# Fitting an antibody to ImmR

A glutamate juts from a helix of ImmR, a helix-turn-helix transcriptional regulator from Bacillota, and one loop of the starting antibody Fv cradles it with backbone hydrogen bonds. All structures and binding outcomes here are computational estimates, and none has been measured.

Target: MNFKSMGQKIKRARERKGYTQEELAERVNLSVQHISVIERGIKAPRLETFLNIANELDVDADYLLADLLNVSEQLTSNELYDMMAEVSKKEKRRILEVVKVLIEMADK

Starting antibody: VH: QITLKESGPTLVKPTQTLTLTCTVSGFSLTGSAVHWIRQPPGKALEWLGVIWGEGKINYNAAFMSRLTITKDNSKNQVVLTMNNMDPVDTATYYCARLDTEVISFAYWGQGTLVTVSS VL: DIQMTQSPSSLSASVGDRVTITCKASQDIYFVLAWYQQKPGKAPKLLIYDATKRLTGVPDRFSGSGYGTDFTFTISSLQPEDIATYFCQQLYEIPFTFGQGTKLEIK

In silico complex, binder last:
């Protein structure tokens, strides 16, 4: 199984948050080299480590795992995440209200 | 240019407390970790601990009961305190930093030899 | 803690000889191993990182190999200035641990 896509997404999320590898390592209690191993996709993190990283970086597990799963919905999740990454919390709520209306209309 | 320099006493009596200061230049202590490593004469290096950029500390469990690491970000100083010194603690003490690209100890102070004897 | 076992503890060789030093980790550290040179009275100098990569400015006679638990450091043609102690270090997990060193002398 190839973990390079997941590792690159972790790296991108870390950089968007403004963290160095050293700052992330401090926050999730790993060595700096351990962060590097994960970001290079050399090693799959254990579940606890994966969750600590995802929580610290405020990223969805689905986004991180999307390219490891053979489901077309995962590709849509990647695109949606990238589009929403720069959007304020207030704007996300507004967008959600529009999505609700579209979903309600689709049921008809 | 990144530099680190250890300073402090070179002779300590058994049971006394050792205090060493690492003065850094060329980088900020708020963004980088500083490690303490010692080398007994003719023996392997021993990692003592690290103080991270935001102030988290990890100690080597073998020394944790006697060891305190602190820092003053504005003075560019990291301080090692080791209680109850014993002759087996005679060593050269280094402070060191990882390089951000190679993620290995590329930057070392010159070291200071601390002798613990009556 | 991860134990690093280095061999030999000392080595005597002639100028031009090929020198090999080994380091064994007590558990898988992947590629997370560095090699250092230390001359008397001096701080360690980093030569090899990520088990196989030479730091910029390090002569190409120095090389490293290995992955997992078994690692090798090689000087392809020994030079007089290579008299030093050499040691490995794992950086995979704290406490970081070092090999006991190999003292290299010229015959």
């Amino acid at each position: 199984m190839n973990f390079k896509s997941m590792g690159q997404k972790i790296k991108r999320a870390r950089e968007r948050k403004g963290y160095t590898q050293e700052e992330l390592a401090e926050r999730v209690n790993l060595s700096v080299q351990h962060i590097s191993v994960i970001e290079r996709g050399i090693k799959a993190p254990r579940l606890e480590t994966f969750l600590n990283i995802a929580n610290e970086l405020d990223v969805d597990a689905d986004y991180l795992l999307a390219d490891l799963l053979n489901v077309s919905e995962q590709l849509t999740s990647n695109e949606l995440y990238d589009m929403m990454a720069e959007v304020s919390k207030k704007e996300k709520r507004r967008i959600l209200e529009v999505v609700k209306v579209l979903i309600e209309m689709a049921d008809k | 240019q990144i530099t680190l320099k250890e300073s402090g006493p070179t002779l300590v009596k058994p049971t006394q407390t050792l205090t060493l200061t690492c003065t850094v230049s060329g980088f900020s202590l708020t963004g980088s970790a500083v490690h303490w490593i010692r080398q007994p004469p003719g023996k392997a290096l021993e990692w003592l601990g690290v103080i991270w950029g935001e102030g988290k500390i990890n100690y080597n469990a073998a020394f944790m009961s006697r060891l305190t690491i602190t820092k003053d970000n504005s003075k560019n100083q990291v301080v090692l305190t080791m209680n109850n010194m014993d002759p087996v603690d005679t060593a050269t003490y280094y402070c060191a930093r990882l390089d951000t690209e190679v993620i290995s100890f590329a930057y070392w102070g010159q070291g200071t030899l601390v002798t613990v004897s009556s | 803690d991860i134990q690093m076992t280095q061999s030999p503890s000392s080595l005597s060789a002639s100028v031009g000889d090929r020198v090999t030093i080994t380091c064994k980790a007590s558990q898988d550290i992947y590629f997370v191993l560095a090699w250092y040179q230390q001359k008397p009275g001096k701080a360690p100098k980093l030569l090899i990182y990520d088990a196989t990569k030479r730091l910029t400015g390090v002569p190409d006679r120095f090389s490293g190999s290995g992955y997992g638990t078994d690692f090798t450091f090689t000087i392809s043609s020994l030079q007089p200035e290579d008299i030093a102690t050499y040691f490995c270090q794992q950086l995979y997990e704290i406490p970081f641990t070092f090999g006991q060193g190999t003292k290299l002398e010229i015959k």

Numbering runs sequentially along each chain, without an antibody scheme. That glutamate, target Glu26, forms an acidic patch with Glu22 and Glu23, facing the heavy chain. Target Ser31 through His34 make up the middle of the site, while Arg40, Ile42 and Lys43 face the light chain. Each mutant is compared with the parent, the best design so far.

## CDR-H2 and the acidic helix

Problem: What does heavy-chain p.Trp52Asn do in CDR-H2?

Solution: Predicted affinity falls sharply, and the parent stays. The tryptophan lies across target Glu22, Ala25, Glu26 and Val32. The mutant cannot be placed reliably, but a small polar amide probably cannot cover the same surface.

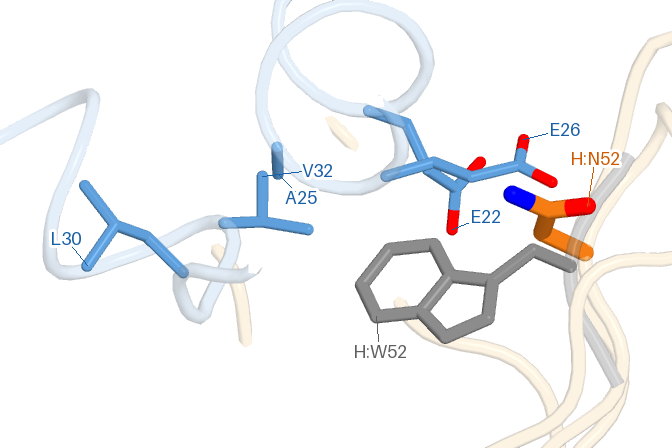
Heavy-chain p.Trp52Asn overlaid on the parent's pose, with the old side chain gray, the new one orange, and target Glu22, Ala25, Glu26 and Val32 blue. The close-ups each come from a single predicted structure, whose polar contacts are dashed; the text counts only contacts that most of the models share.

Problem: How does heavy-chain p.Trp52Arg + light-chain p.Val32Glu fare?

Solution: The pair is dropped after a steep fall in predicted affinity. Arginine might seem suited to an acidic helix, but it removes the broad ring, while glutamate puts a charge where CDR-L1 valine rests against target Gln33. The new pose is uncertain, and either mutation could be responsible.

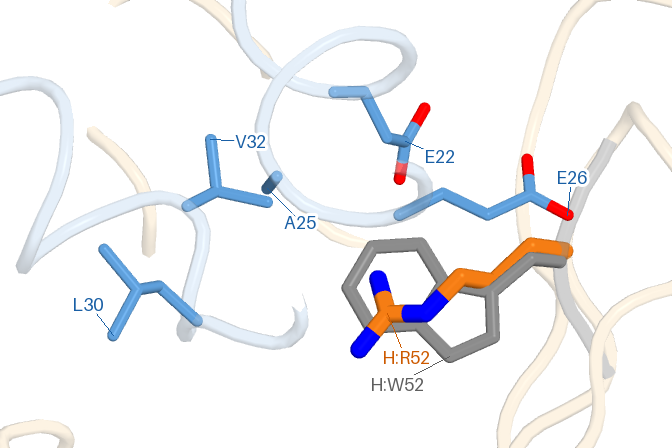
Heavy-chain p.Trp52Arg overlaid on the parent's pose, near target Glu22, Ala25, Glu26 and Val32.

Problem: What follows from heavy-chain p.Trp52Phe + p.Glu54Tyr?

Solution: Predicted affinity falls far below the parent's, so neither is kept. Heavy-chain Glu54 sits near the like charges of target Glu23 and Glu26, but also forms a salt bridge with Arg27. Tyrosine gives up that charge as position 52 shrinks to a single ring. No dependable pose shows which matters more.

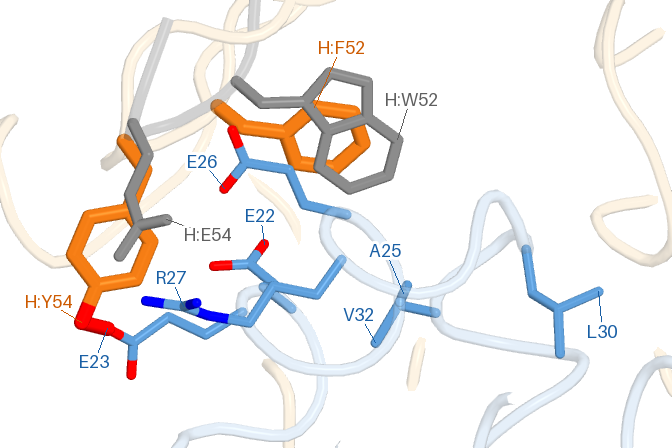
Heavy-chain p.Trp52Phe + p.Glu54Tyr beside target Glu22, Glu23, Ala25, Glu26 and Arg27.

Problem: What about heavy-chain p.Glu54Arg + p.Leu98Ala?

Solution: The fall in predicted affinity is large, and the parent stands. Arginine could complement the target's glutamates yet repel its Arg27, and alanine shortens a CDR-H3 side chain that touches target Val32. Both explanations are tentative, since the pose is unresolved.

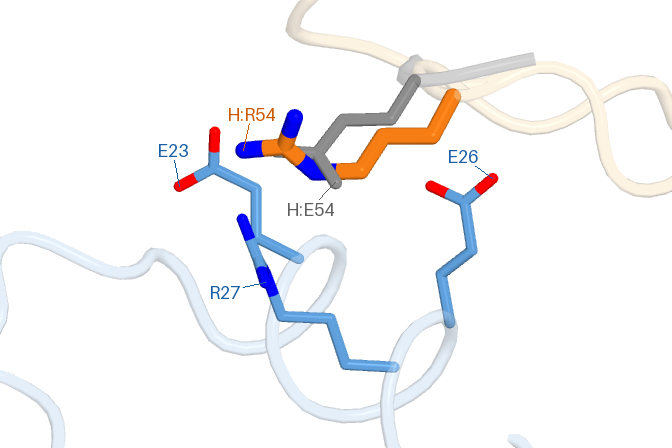
Heavy-chain p.Glu54Arg with target Glu23, Glu26 and Arg27.

## The loops around target Gln33

Problem: How does light-chain p.Leu91Ser + p.Tyr92Ser, in CDR-L3, compare?

Solution: Predicted affinity falls, and the serines are discarded. The parent's leucine only grazes target Ser31 and Gln33, but its tyrosine leans on His34 and hydrogen-bonds to His34 and Lys43. Serine is probably too short to do likewise, though the mutant's contacts cannot be established.

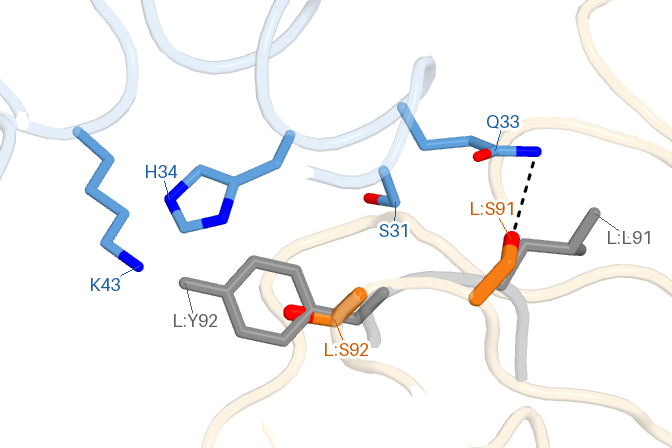
Light-chain p.Leu91Ser + p.Tyr92Ser near target Ser31, Gln33, His34 and Lys43.

Problem: What happens with heavy-chain p.Ser32Lys + light-chain p.Val32Tyr?

Solution: Predicted affinity falls steeply, leaving the parent in place. The CDR-H1 serine hardly reaches target Glu22, whereas the CDR-L1 valine already sits against target Gln33. A bulky tyrosine may crowd that spot, but there is no trustworthy pose, and the two effects are not separated.

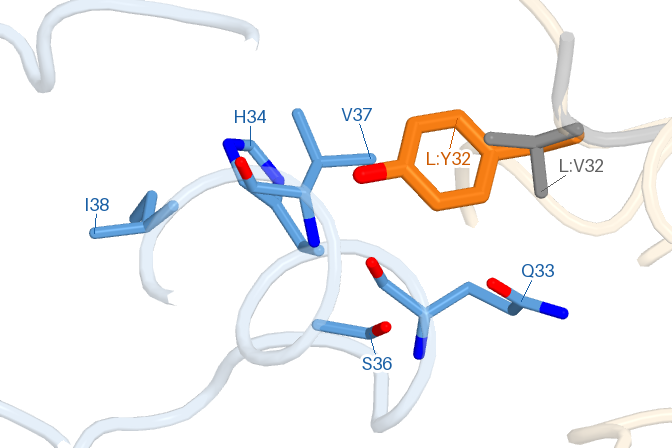
Light-chain p.Val32Tyr overlaid on the parent's pose, near target Gln33, His34, Ser36 and Val37.

Problem: What does heavy-chain p.Ile103Leu do in CDR-H3?

Solution: Predicted affinity rises sharply, making this the parent. Leucine keeps the contact with target Val32 and the backbone hydrogen bond to Gln33, but no longer presses against Gln33, which light-chain Leu91 now does. Heavy-chain Trp52 and Leu98 lose their packing against target Val32. The side chain is no larger, so moving its branch outward may simply let the loops settle better.

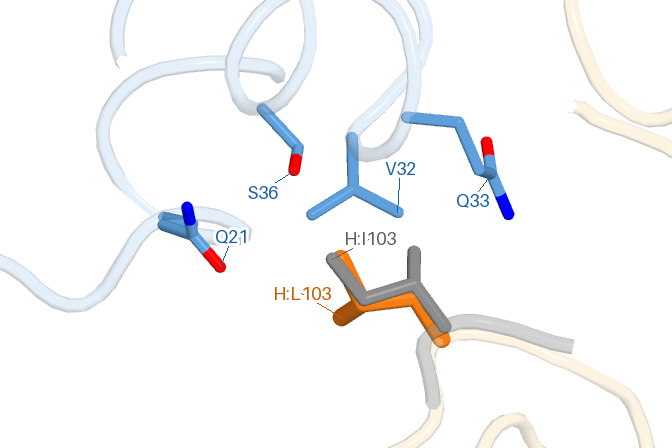
Heavy-chain p.Ile103Leu among target Gln21, Val32, Gln33 and Ser36.

Problem: How does heavy-chain p.Gly31Lys + light-chain p.Phe96Tyr fare?

Solution: Both are carried forward, as predicted affinity rises. In CDR-H1, glycine only brushes target Glu22, while lysine forms a salt bridge with Glu23. In CDR-L3, phenylalanine rests on target Ser31, while tyrosine meets Gln33 and hydrogen-bonds to it. The complementary charge, the added hydroxyl or both may help.

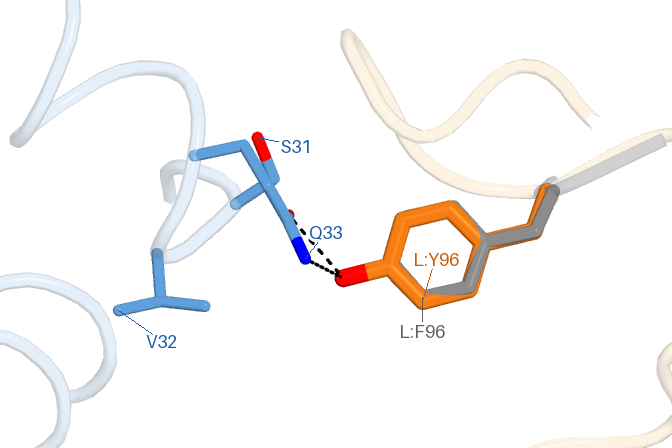
Light-chain p.Phe96Tyr with target Ser31, Val32 and Gln33.

Problem: What follows from heavy-chain p.Leu98Asp + light-chain p.Asp50Thr?

Solution: A large fall in predicted affinity rules the pair out. Threonine cannot keep the CDR-L2 salt bridge with target Arg40. Aspartate replaces a leucine that skims target Val32 and Gln33, where a charge may be poorly hydrated. Either could be costly, but the modelled complex is too uncertain to tell.

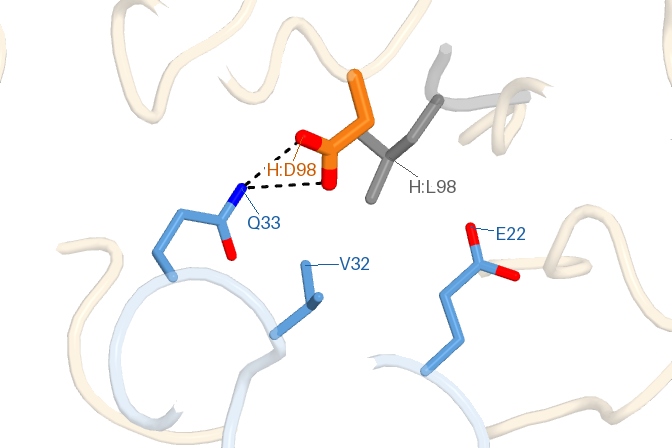
Heavy-chain p.Leu98Asp near target Glu22, Val32 and Gln33.

## The light-chain edge and CDR-H1

Problem: What does light-chain p.Phe31Ile do in CDR-L1?

Solution: Predicted affinity rises, and isoleucine joins the parent. Phenylalanine touches target Val37, Arg40 and Ile42, whereas isoleucine keeps only Ile42. Light-chain Tyr92 also loses its hydrogen bond to target Lys43. These contacts do not explain the gain.

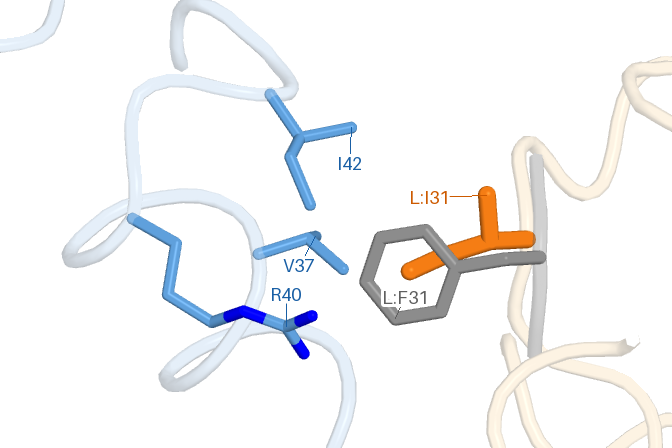
Light-chain p.Phe31Ile beside target Val37, Arg40 and Ile42.

Problem: What about heavy-chain p.Ser32Lys + light-chain p.Tyr92Leu?

Solution: With a rise in predicted affinity, this mutant becomes the parent. Lysine lies against target Glu22 and forms a salt bridge that serine could not. Leucine gives up tyrosine's hydrogen bond to target His34 and its contact with Lys43, but still touches His34 and keeps the backbone bond to Ser31. Light-chain Leu91 and Ile94 now engage target Ser31, and heavy-chain Asn58 hydrogen-bonds to target Asn29.

Neither mutation earns sole credit. Still, the lysine is tolerated here, which casts suspicion on its earlier partner, light-chain p.Val32Tyr, although the parent differs.

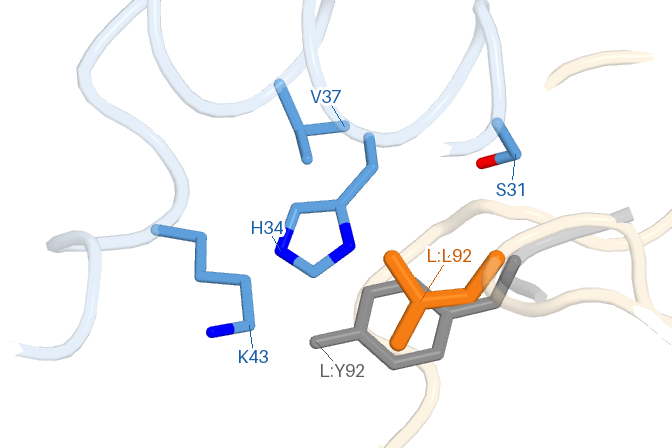
Light-chain p.Tyr92Leu with target Ser31, His34, Val37 and Lys43.

## The surfaces around target Glu22 and Lys43

Problem: How does heavy-chain p.Trp52Tyr + light-chain p.Tyr30Gly compare?

Solution: Predicted affinity falls sharply, and neither is retained. The new tyrosine covers target Glu22 and Glu26 but misses Ala25, and heavy-chain Lys32 and Ala33 lose their bonds to target Glu22. In CDR-L1, glycine forfeits contact with target Ile42 and Lys43. Both ends of the interface appear to loosen, despite some new light-chain packing elsewhere.

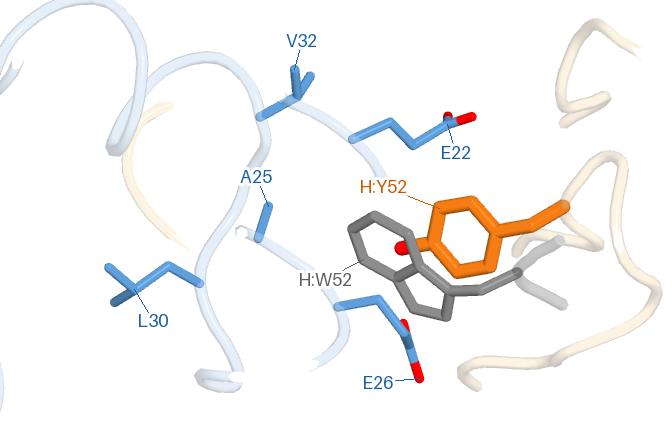
Heavy-chain p.Trp52Tyr near target Glu22, Ala25, Glu26 and Val32.

Problem: What does heavy-chain p.Trp52Phe do alone?

Solution: Predicted affinity falls, so tryptophan stays. Phenylalanine also reaches target Glu22 and Glu26 without Ala25, and heavy-chain Lys32 stops packing against Glu22. This isolated change suggests that aromatic character is not enough, and that the breadth of the double ring matters.

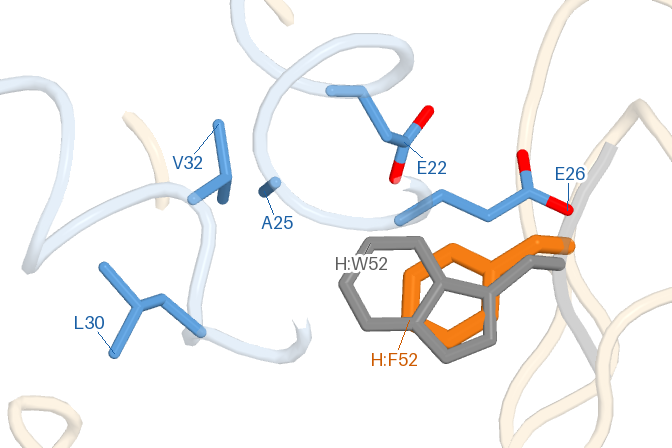
Heavy-chain p.Trp52Phe beside target Glu22, Ala25, Glu26 and Val32.

Problem: What happens with heavy-chain p.Trp52Val + light-chain p.Tyr30Trp?

Solution: The parent is kept, because predicted affinity falls steeply. Valine touches only target Glu26, and backbone bonds from heavy-chain Ala33 to target Glu22 and from heavy-chain Glu54 to target Glu26 disappear. The light-chain tryptophan keeps target Lys43 and trades Ile42 for His34 and Val37. Any benefit there apparently cannot offset the losses on the acidic helix.

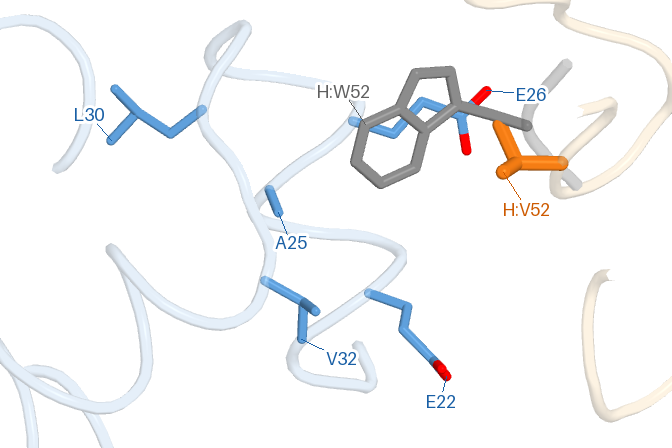
Heavy-chain p.Trp52Val with target Glu22, Ala25, Glu26 and Val32.

Problem: How does heavy-chain p.Lys32His fare?

Solution: Predicted affinity holds about level, and lysine remains. Histidine scarcely reaches target Glu22, losing the salt bridge, and light-chain Ile94 loses its contact with target Ser31. However, heavy-chain Lys31 regains a bridge to target Glu23 that is missing in the parent, which may compensate.

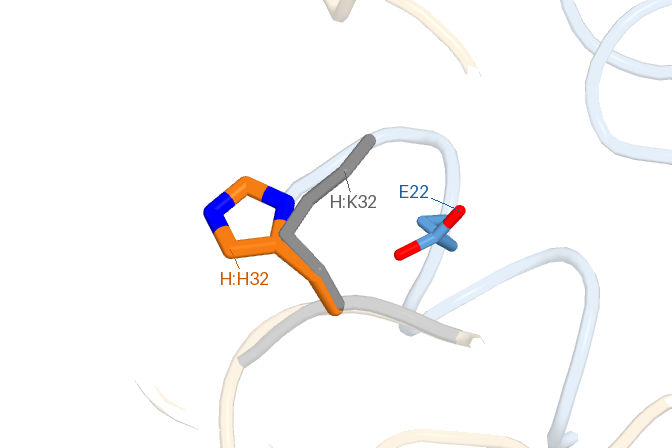
Heavy-chain p.Lys32His next to target Glu22.

## The whole interface

The best design carries heavy-chain p.Gly31Lys + p.Ser32Lys + p.Ile103Leu and light-chain p.Phe31Ile + p.Tyr92Leu + p.Phe96Tyr. Its interface is confidently modelled, and its predicted affinity is far above the starting antibody's.

Its sequence: VH: QITLKESGPTLVKPTQTLTLTCTVSGFSLTKKAVHWIRQPPGKALEWLGVIWGEGKINYNAAFMSRLTITKDNSKNQVVLTMNNMDPVDTATYYCARLDTEVLSFAYWGQGTLVTVSS VL: DIQMTQSPSSLSASVGDRVTITCKASQDIYIVLAWYQQKPGKAPKLLIYDATKRLTGVPDRFSGSGYGTDFTFTISSLQPEDIATYFCQQLLEIPYTFGQGTKLEIK

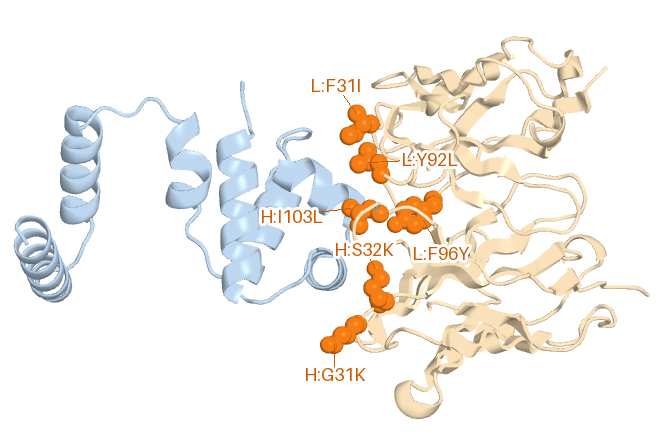
The final complex, with the target pale blue, the antibody pale orange, and side chains that differ from the start as orange spheres.

On the acidic helix, the predictions favor heavy-chain Trp52 spanning target Glu22, Ala25 and Glu26, with CDR-H2 backbone bonds holding Glu26. Lysine in CDR-H1 suits the nearby glutamates, though histidine does about as well at heavy-chain position 32.

In the middle, they favor a well-shaped hydrophobic side chain against target Val32, with heavy-chain Leu103 giving the clearest gain. Light-chain Tyr96 at target Gln33 and light-chain Leu92 at target His34 also fit, though each arrives with a partner mutation. At the edge, light-chain position 31 does better with isoleucine than phenylalanine against target Ile42.

Above all, the predictions argue against replacing heavy-chain Trp52. Paired mutations add less certain cautions: keep the salt bridges from heavy-chain Glu54 to target Arg27 and from light-chain Asp50 to target Arg40, and avoid bulk or charge at light-chain 32, small or acidic residues at heavy-chain 98, and serines at both light-chain 91 and 92.